Researcher: Which surface of the target does the binder cover?

Modeller: The target is an HTH LytTR-type domain-containing protein from Larkinella, and the surface comprises a short strand, nearby helices and loops, and stretches near both ends of the chain. All structures and binding changes here are computed predictions, not measurements.

Researcher: The target sequence is: MESTLVTHLSGWGNYTRIHYADGKEKVVCRTLKRALAKTPFSHFIRIHRKTAVNPFFVARIRWPANAQAGSARCIIKGSASPGGQSLTVSRRRIALVRRQFDQYHHVADGHS

The starting binder, a nanobody, is: QVQLVESGGGLVQAGGSLRLACIASGRISSNNPMAWFRQAPGKEREFVAAILWGGSVTYYGESVKGRFTISRDNAKNTVYLQMNRLKPEDTAVYFCAARGLRYLSSTGTEIIAFWGQGTQVTVSS

Predicted starting complex, target first:
Amino acid sequence: MESTLVTHLSGWGNYTRIHYADGKEKVVCRTLKRALAKTPFSHFIRIHRKTAVNPFFVARIRWPANAQAGSARCIIKGSASPGGQSLTVSRRRIALVRRQFDQYHHVADGHS
Amino acid sequence: QVQLVESGGGLVQAGGSLRLACIASGRISSNNPMAWFRQAPGKEREFVAAILWGGSVTYYGESVKGRFTISRDNAKNTVYLQMNRLKPEDTAVYFCAARGLRYLSSTGTEIIAFWGQGTQVTVSS
């Protein structure tokens, strides 16, 4: 059994679906807010009312081209999704999500 | 360019301890997440531990929780994995990984992973 690689959480009322990198899922009787309040998920980033992501698995974020596009796309990559999985970043959370990843330092550029 | 070099692997008897180190060179900082993965022969790569947010957040694979400790010396750009109470099942090549921004533009942000070459850990019974 894949032991612990959780890519994201999705919320459904009093339930949270835990999504694993191998594509397996587990449901717990706990709101998304409560799941995020403690380990092992307290470092996940809430990107939508019903979605939080493990920042370690985020491969790319696509920002909206203009104000009417409205939302951003968060691409996560686990072993079960070879091309990645696209999740919606709600409009009101775009600025917070951007600040979270702007804190990463740039590593070697790809210009050479 | 970022390079990750692992060290500290070797042969140890069951119940013993090892400390792995991963030294990062190039442009990487305490804000970049770092992690350990392992791969046993014939098996898929398995997550072991991660350290985020300059060391304030750690998490562990279920099979190693309570036995392994990840830590970071930001001054040396080095991440450690202290492995205690080792079992034969812990035998694997251990890889260090780091994630960072490749580029940031008005329309997109790409986050990539860098991997070390790995260090062998063998736990004999």
């Amino acid at each position: 059994m894949e032991s612990t690689l959780v890519t994201h959480l999705s919320g459904w009322g009093n339930y949270t679906r835990i999504h694993y990198a191998d594509g397996k899922e587990k449901v717990v009787c706990r709101t998304l807010k409560r799941a995020l309040a403690k380990t092992p998920f307290s470092h996940f980033i809430r990107i939508h009312r019903k979605t939080a992501v493990n920042p370690f698995f985020v491969a790319r974020i696509r920002w909206p081209a203009n104000a009417q596009a409205g939302s951003a796309r968060c691409i996560i990559k686990g072993s079960a999704s070879p091309g990645g999985q696209s999740l919606t970043v709600s409009r009101r959370r775009i600025a917070l999500v951007r600040r979270q990843f702007d804190q990463y330092h740039h590593v070697a550029d790809g210009h050479s | 360019q970022v390079q990750l070099v692992e060290s500290g692997g070797g042969l140890v008897q069951a119940g013993g301890s090892l400390r792995l180190a991963c030294i990062a060179s190039g442009r990487i900082s305490s804000n970049n997440p770092m992690a350990w993965f392992r791969q046993a022969p014939g098996k898929e790569r398995e997550f072991v531990a991660a350290i985020l947010w300059g060391g304030s957040v750690t998490y562990y694979g279920e099979s190693v929780k309570g036995r392994f400790t990840i830590s970071r010396d930001n001054a040396k750009n080095t991440v450690y994995l202290q492995m205690n109470r080792l079992k034969p099942e812990d035998t694997a090549v251990y890889f260090c990984a780091a994630r960072g921004l490749r580029y940031l533009s008005s329309t997109g942000t790409e986050i990539i992973a860098f991997w070390g070459q790995g260090t062998q850990v063998t736990v004999s019974s």

Numbering runs sequentially along each chain, without an antibody scheme. What does W53L in the binder's CDR2 do?

Modeller: The starting design has no reliable placement on the target, so W53 has no contacts to describe. The substitution is expected to enhance affinity, and this variant becomes the template, the best design so far, on which new variants are built. L53 only grazes target H43, which hardly explains the gain. A smaller side chain may simply be easier to accommodate.

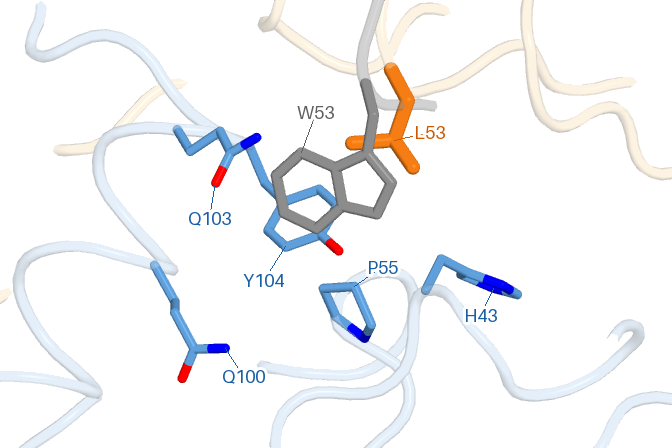
W53L, with the old side chain in gray, the new one in orange, and target H43, P55, Q103 and Y104 in blue. Throughout, dashed lines are the polar contacts of just the one model drawn; only those that persist from model to model count as bonds in the text.

Researcher: What about Y59F in CDR2 together with I111L in CDR3?

Modeller: Y59 lies against target L5, H43 and F56 and hydrogen-bonds to H43 and N54. Binder I111 rests on target V58 and A59, pairing backbones with A59. The calculation strongly disfavors this variant, so the template stays. The binder can no longer be placed reliably. Losing the tyrosine hydroxyl or moving the isoleucine's branch could be responsible, but the two cannot be separated.

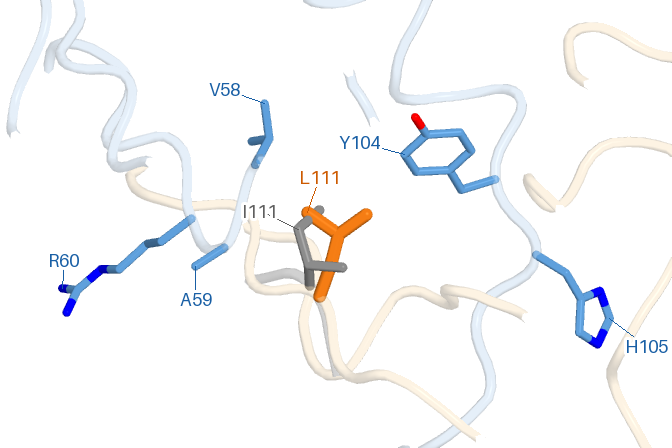
I111L beside target V58, A59, R60 and Y104.

Researcher: And R99D in CDR3?

Modeller: R99 hydrogen-bonds to the target backbone at P55, F56 and V58. Aspartate is expected to reduce affinity and is not kept. No dependable pose emerges, plausibly because a carboxylate cannot donate hydrogen bonds to backbone carbonyls as arginine can.

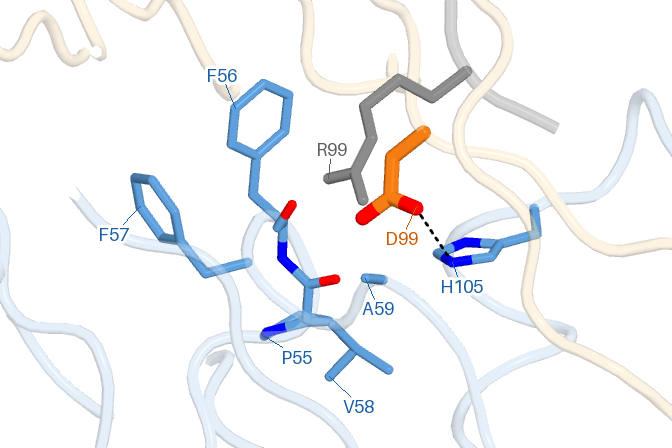
R99D with target P55, F56, F57 and V58.

Researcher: How does G108D, in the same loop, fare?

Modeller: G108 makes only glancing contact with target I61 and W63. The substitution is expected to enhance affinity greatly and joins W53L in the template. D108 forms a salt bridge with target R60, while binder R27 gains contact with target A108. The likely benefit is a charge pair where glycine has no side chain to offer.

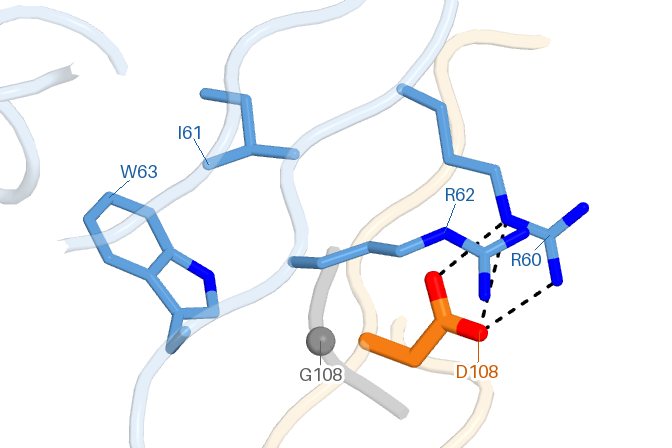
G108D alongside target R60, I61, R62 and W63.

Researcher: What happens with E110D nearby?

Modeller: E110 just brushes target A59 and R60. The shorter acid is disfavored by the calculation, so glutamate remains. D110 lies against target R60 and forms a salt bridge with it, so the contacts do not explain the result. An added charge pair does not guarantee a better prediction.

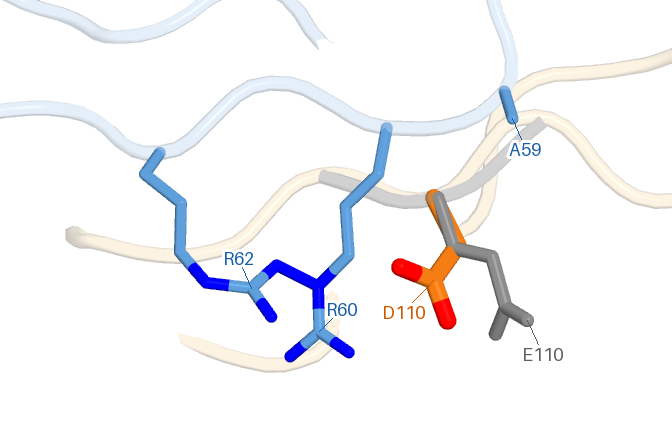
E110D near target A59, R60 and R62.

Researcher: And S106T, also in CDR3?

Modeller: S106 lightly touches target W63 and R98. Predicted affinity is essentially unchanged, and the template keeps serine. T106 makes the same faint contacts, suggesting that its extra methyl group finds little to engage.

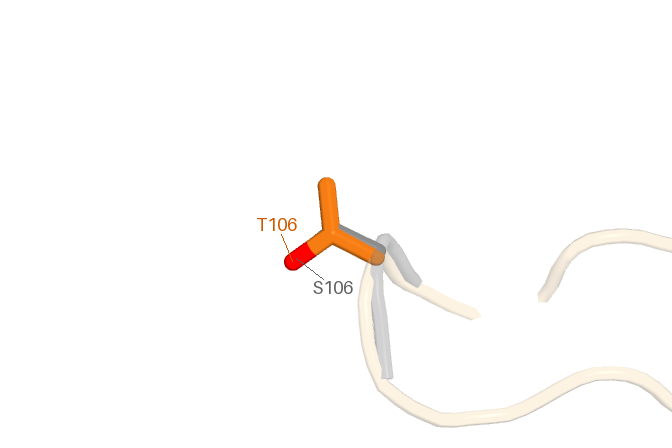
S106T, with no target residue close enough to be drawn.

Researcher: What comes of combining S29L in CDR1 with L101V in CDR3?

Modeller: S29 has no consistent partner, while L101 sits against target D102 and pairs backbones with H105. Together the substitutions are expected to reduce affinity, and neither is retained. L29 reaches target Q103. V101 contacts target F101, Y104 and H106, with backbone bonds to H105 and V107. Other contacts appear too, but binder L52 leaves target F56 and binder R27 leaves target A108. This mixed picture points to no single cause.

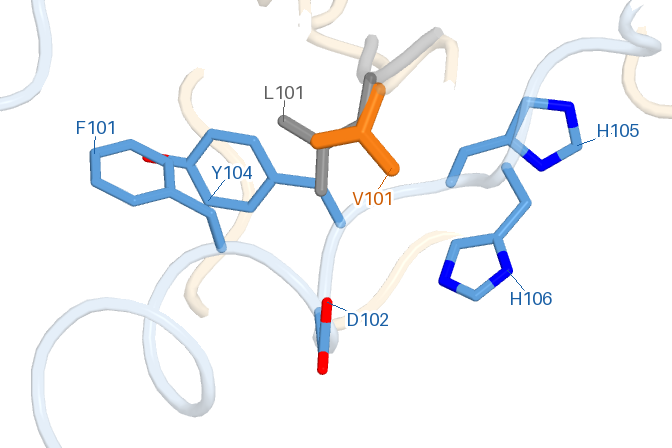
L101V among target F101, D102, Y104, H105 and H106.

Researcher: What does R99L do?

Modeller: In this template, R99 bonds to the backbone of target F56 and V58. The calculation disfavors leucine, so arginine stays. L99 settles against target P55 and F56, and the binder shifts, changing which of its residues meet F56. Nonpolar contact apparently does not replace arginine's hydrogen bonds.

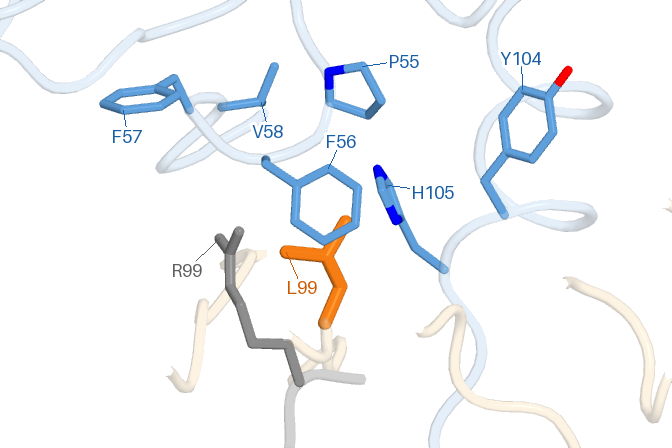
R99L with target P55, F56, V58 and Y104.

Researcher: And A50V in CDR2?

Modeller: A50 sits against target F56. Valine is expected to reduce affinity sharply and is dropped. V50 still meets that ring, as binder F37 now does, but binder L52 moves from it to target H43, and binder Y59 loses its hydrogen bond to target N54. The added bulk probably disturbs a closely fitted cluster.

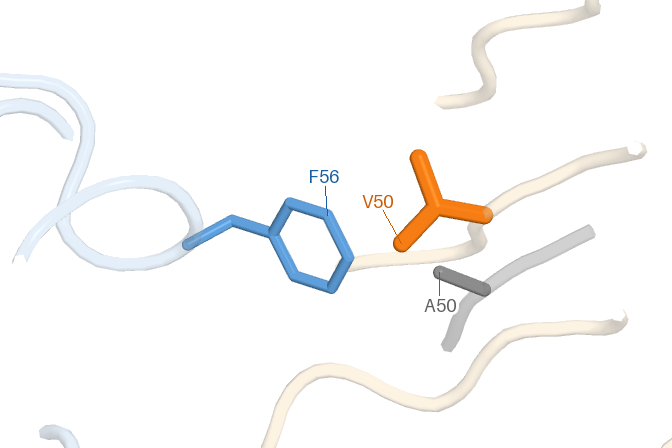
A50V next to target F56.

Researcher: How about V57I in CDR2 with T107S in CDR3?

Modeller: V57 contacts target H43, while T107 rests on target A65 and pairs backbones with W63. This variant is disfavored by the calculation, leaving the template as it is. I57 keeps its contact, and S107 keeps the backbone bond but loses A65. Among other changes, binder L101 loses its backbone bond to target H105. Either substitution could be responsible.

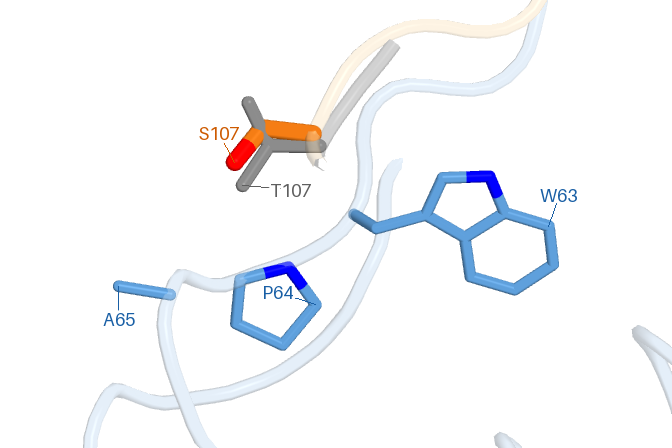
T107S beside target W63, P64 and A65.

Researcher: What is the prediction for L104D in CDR3?

Modeller: L104 only skims target R60. The substitution is expected to reduce affinity, so it is set aside. D104 ends up close to target D102, and repulsion between the negative charges is the likely cost.

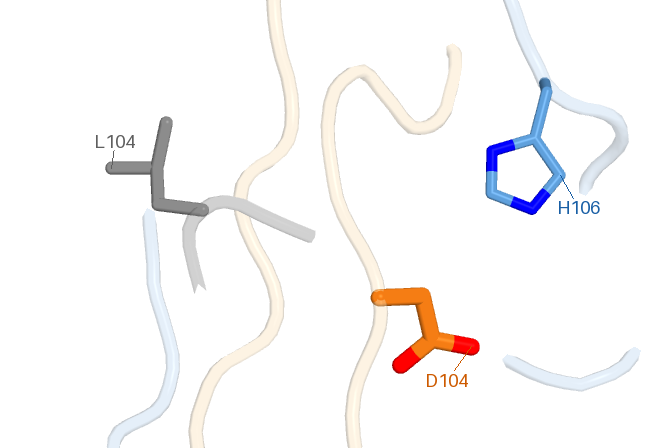
L104D near target H106, with the old binder laid onto the new pose.

Researcher: And L52I in CDR2?

Modeller: L52 leans on target F56. Isoleucine is disfavored by the calculation and is not adopted. I52 retains that contact and adds target H43, so the contacts offer no clear explanation. Branching nearer the backbone may fit less comfortably.

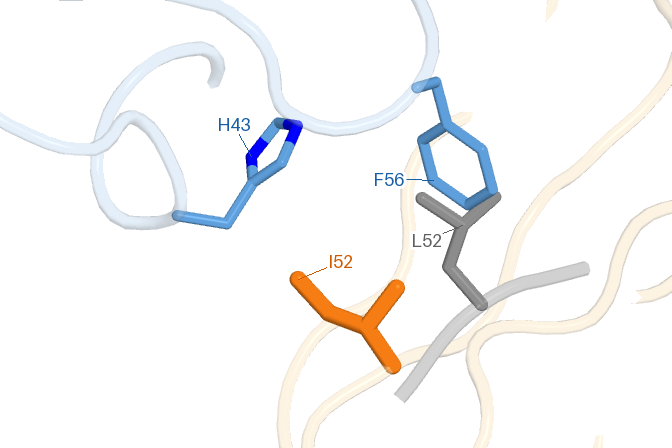
L52I with target H43 and F56.

Researcher: What about N32S in CDR1?

Modeller: N32 hydrogen-bonds to the backbone of target H105. Serine is expected to enhance affinity and enters the template alongside W53L and G108D. S32 preserves the bond, binder S29 and N31 gain hydrogen bonds to target Q103, and binder V2 meets target H105, although binder R27 loses target A108. A shorter side chain may let CDR1 settle closer.

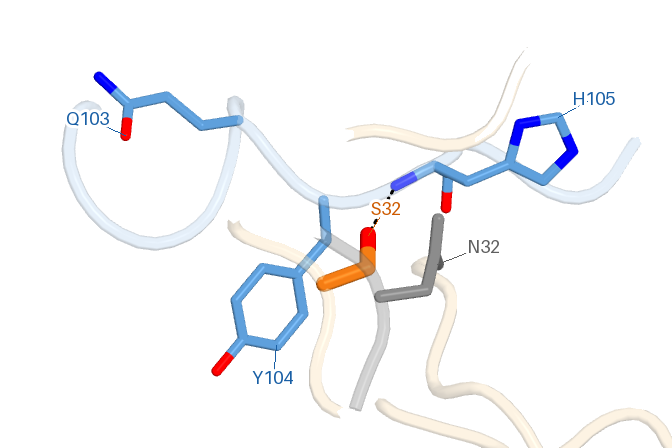
N32S beside target Q103, Y104 and H105.

Researcher: How does V57I do on its own?

Modeller: V57 still rests against target H43. The calculation disfavors the substitution, so valine stays. I57 holds the same contact, while binder Y103 loses a hydrogen bond to target H106, with no obvious local cause. V57I may therefore contribute to the earlier result with T107S, though the effect of T107S alone remains unknown.

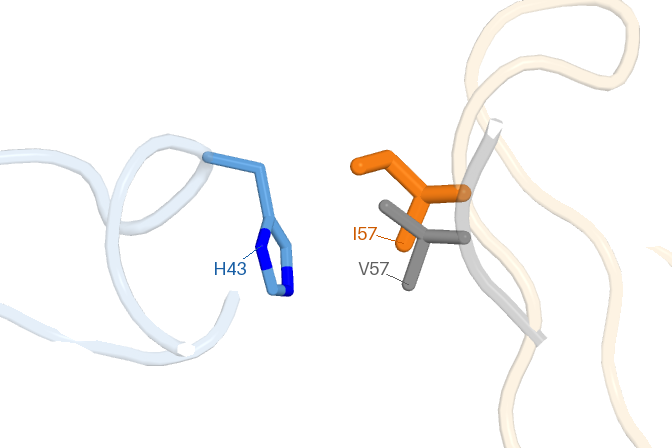
V57I next to target H43.

Researcher: What happens with Y103W and A113F, both in CDR3?

Modeller: Y103 hydrogen-bonds to target D102 and H106 and lies against H106, whereas A113 has no regular contact. The pair is favored by the calculation, and both pass into the template. W103 rests on target W63, and F113 on target F56. Binder P33 also reaches F56 and binder I111 gains target Y104, while binder L101 and T107 lose contact with target Y104 and A65, respectively. New aromatic packing plausibly outweighs the losses, but neither substitution can be credited alone.

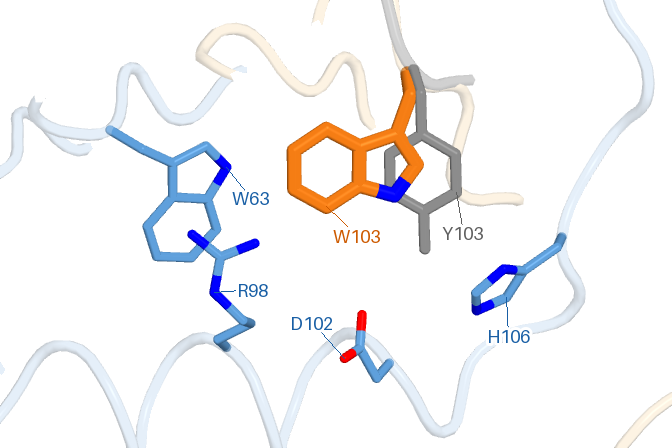
Y103W among target W63, R98, D102 and H106.

Researcher: And Y59N in CDR2?

Modeller: Y59 lies against target L5 and F56 and hydrogen-bonds to H43 and N54. Asparagine is expected to reduce affinity substantially, so tyrosine is retained. N59 scarcely reaches target H43 and N54. Despite some new contacts elsewhere, binder L52 loses target F56, and binder I111 loses target R60 and I61. Asparagine seems too small to combine packing and hydrogen bonding as tyrosine does.

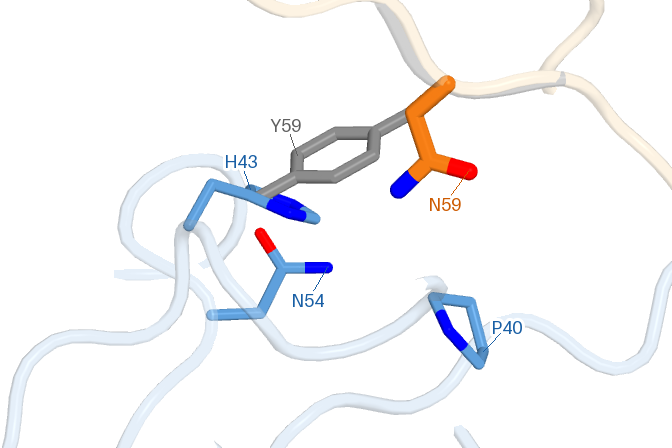
Y59N with target P40, H43 and N54, the old binder overlaid on the new pose.

Researcher: What does D108Y in CDR3 do?

Modeller: D108 makes the salt bridge to target R60. The calculation heavily disfavors tyrosine, and aspartate stays. Y108 hydrogen-bonds to target R60 and lies along R60 and R62, but carries no charge. Since both glycine and tyrosine fall well behind aspartate, the charge pair is probably what matters.

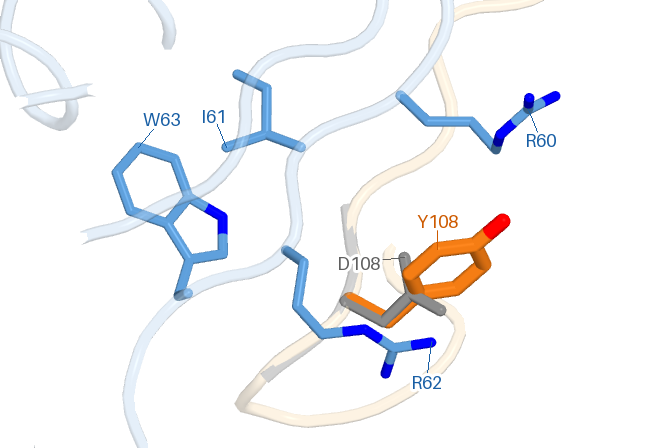
D108Y alongside target R60, I61, R62 and W63.

Researcher: And R99W?

Modeller: R99 bonds to the backbone of target F56 and V58 and now also contacts Y104. Tryptophan is expected to reduce affinity markedly and is not kept. W99 sits against target F56 and Y104 without those bonds. Binder P33 loses target F56, and binder I111 loses target R60 and I61. Like aspartate and leucine, tryptophan presumably cannot reproduce arginine's long, flexible reach to the backbone.

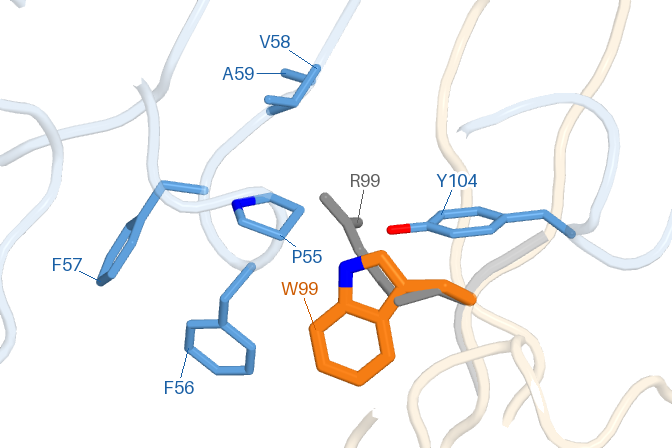
R99W with target P55, F56, V58 and Y104.

Researcher: Which design is best overall?

Modeller: The template carrying N32S, W53L, Y103W, G108D and A113F. It is strongly favored over the start and has a confidently predicted interface, though whether it really binds is unknown.

Its sequence is: QVQLVESGGGLVQAGGSLRLACIASGRISSNSPMAWFRQAPGKEREFVAAILLGGSVTYYGESVKGRFTISRDNAKNTVYLQMNRLKPEDTAVYFCAARGLRWLSSTDTEIIFFWGQGTQVTVSS

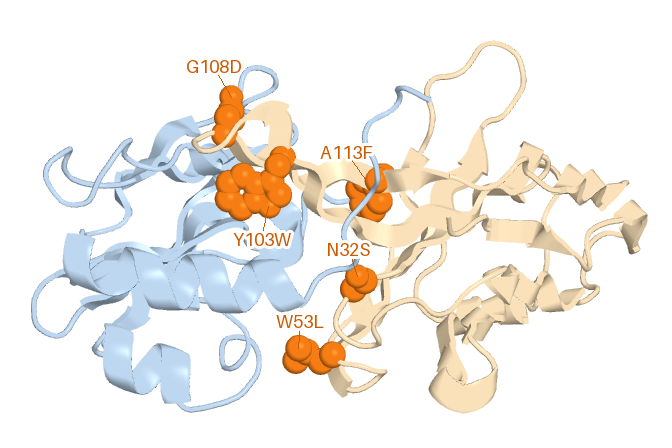
The whole final complex, with the target pale blue, the binder pale orange, and side chains that differ from the start as orange spheres.

Researcher: So what does this target want from a binder?

Modeller: The predictions favor a CDR3 that runs along the target strand, with binder T107, T109 and I111 pairing backbones with target W63, I61 and A59, respectively. They favor aspartate at binder position 108 to meet target R60, and arginine at 99 to bond to the backbone of target F56 and V58.

Around target F56, they favor a fitted hydrophobic cluster of binder P33, F47, A50, L52, Y59 and F113. Position 50 does better small, 52 as leucine, and 59 as tyrosine, which also bonds to target H43 and N54. Beside H43, leucine is preferred to tryptophan at binder 53, and valine to isoleucine at 57. Binder W103, against target W63, is supported only jointly with F113.

Near the target's C-terminal end, binder L101 pairs backbones with target H105 and V107, and a small polar serine at binder 32 suits the backbone of H105.

The predictions argue against crowding the F56 cluster, placing an acid at binder 104 near target D102, shortening binder E110, or trading the polar bonds of binder R99 and D108 for more packing.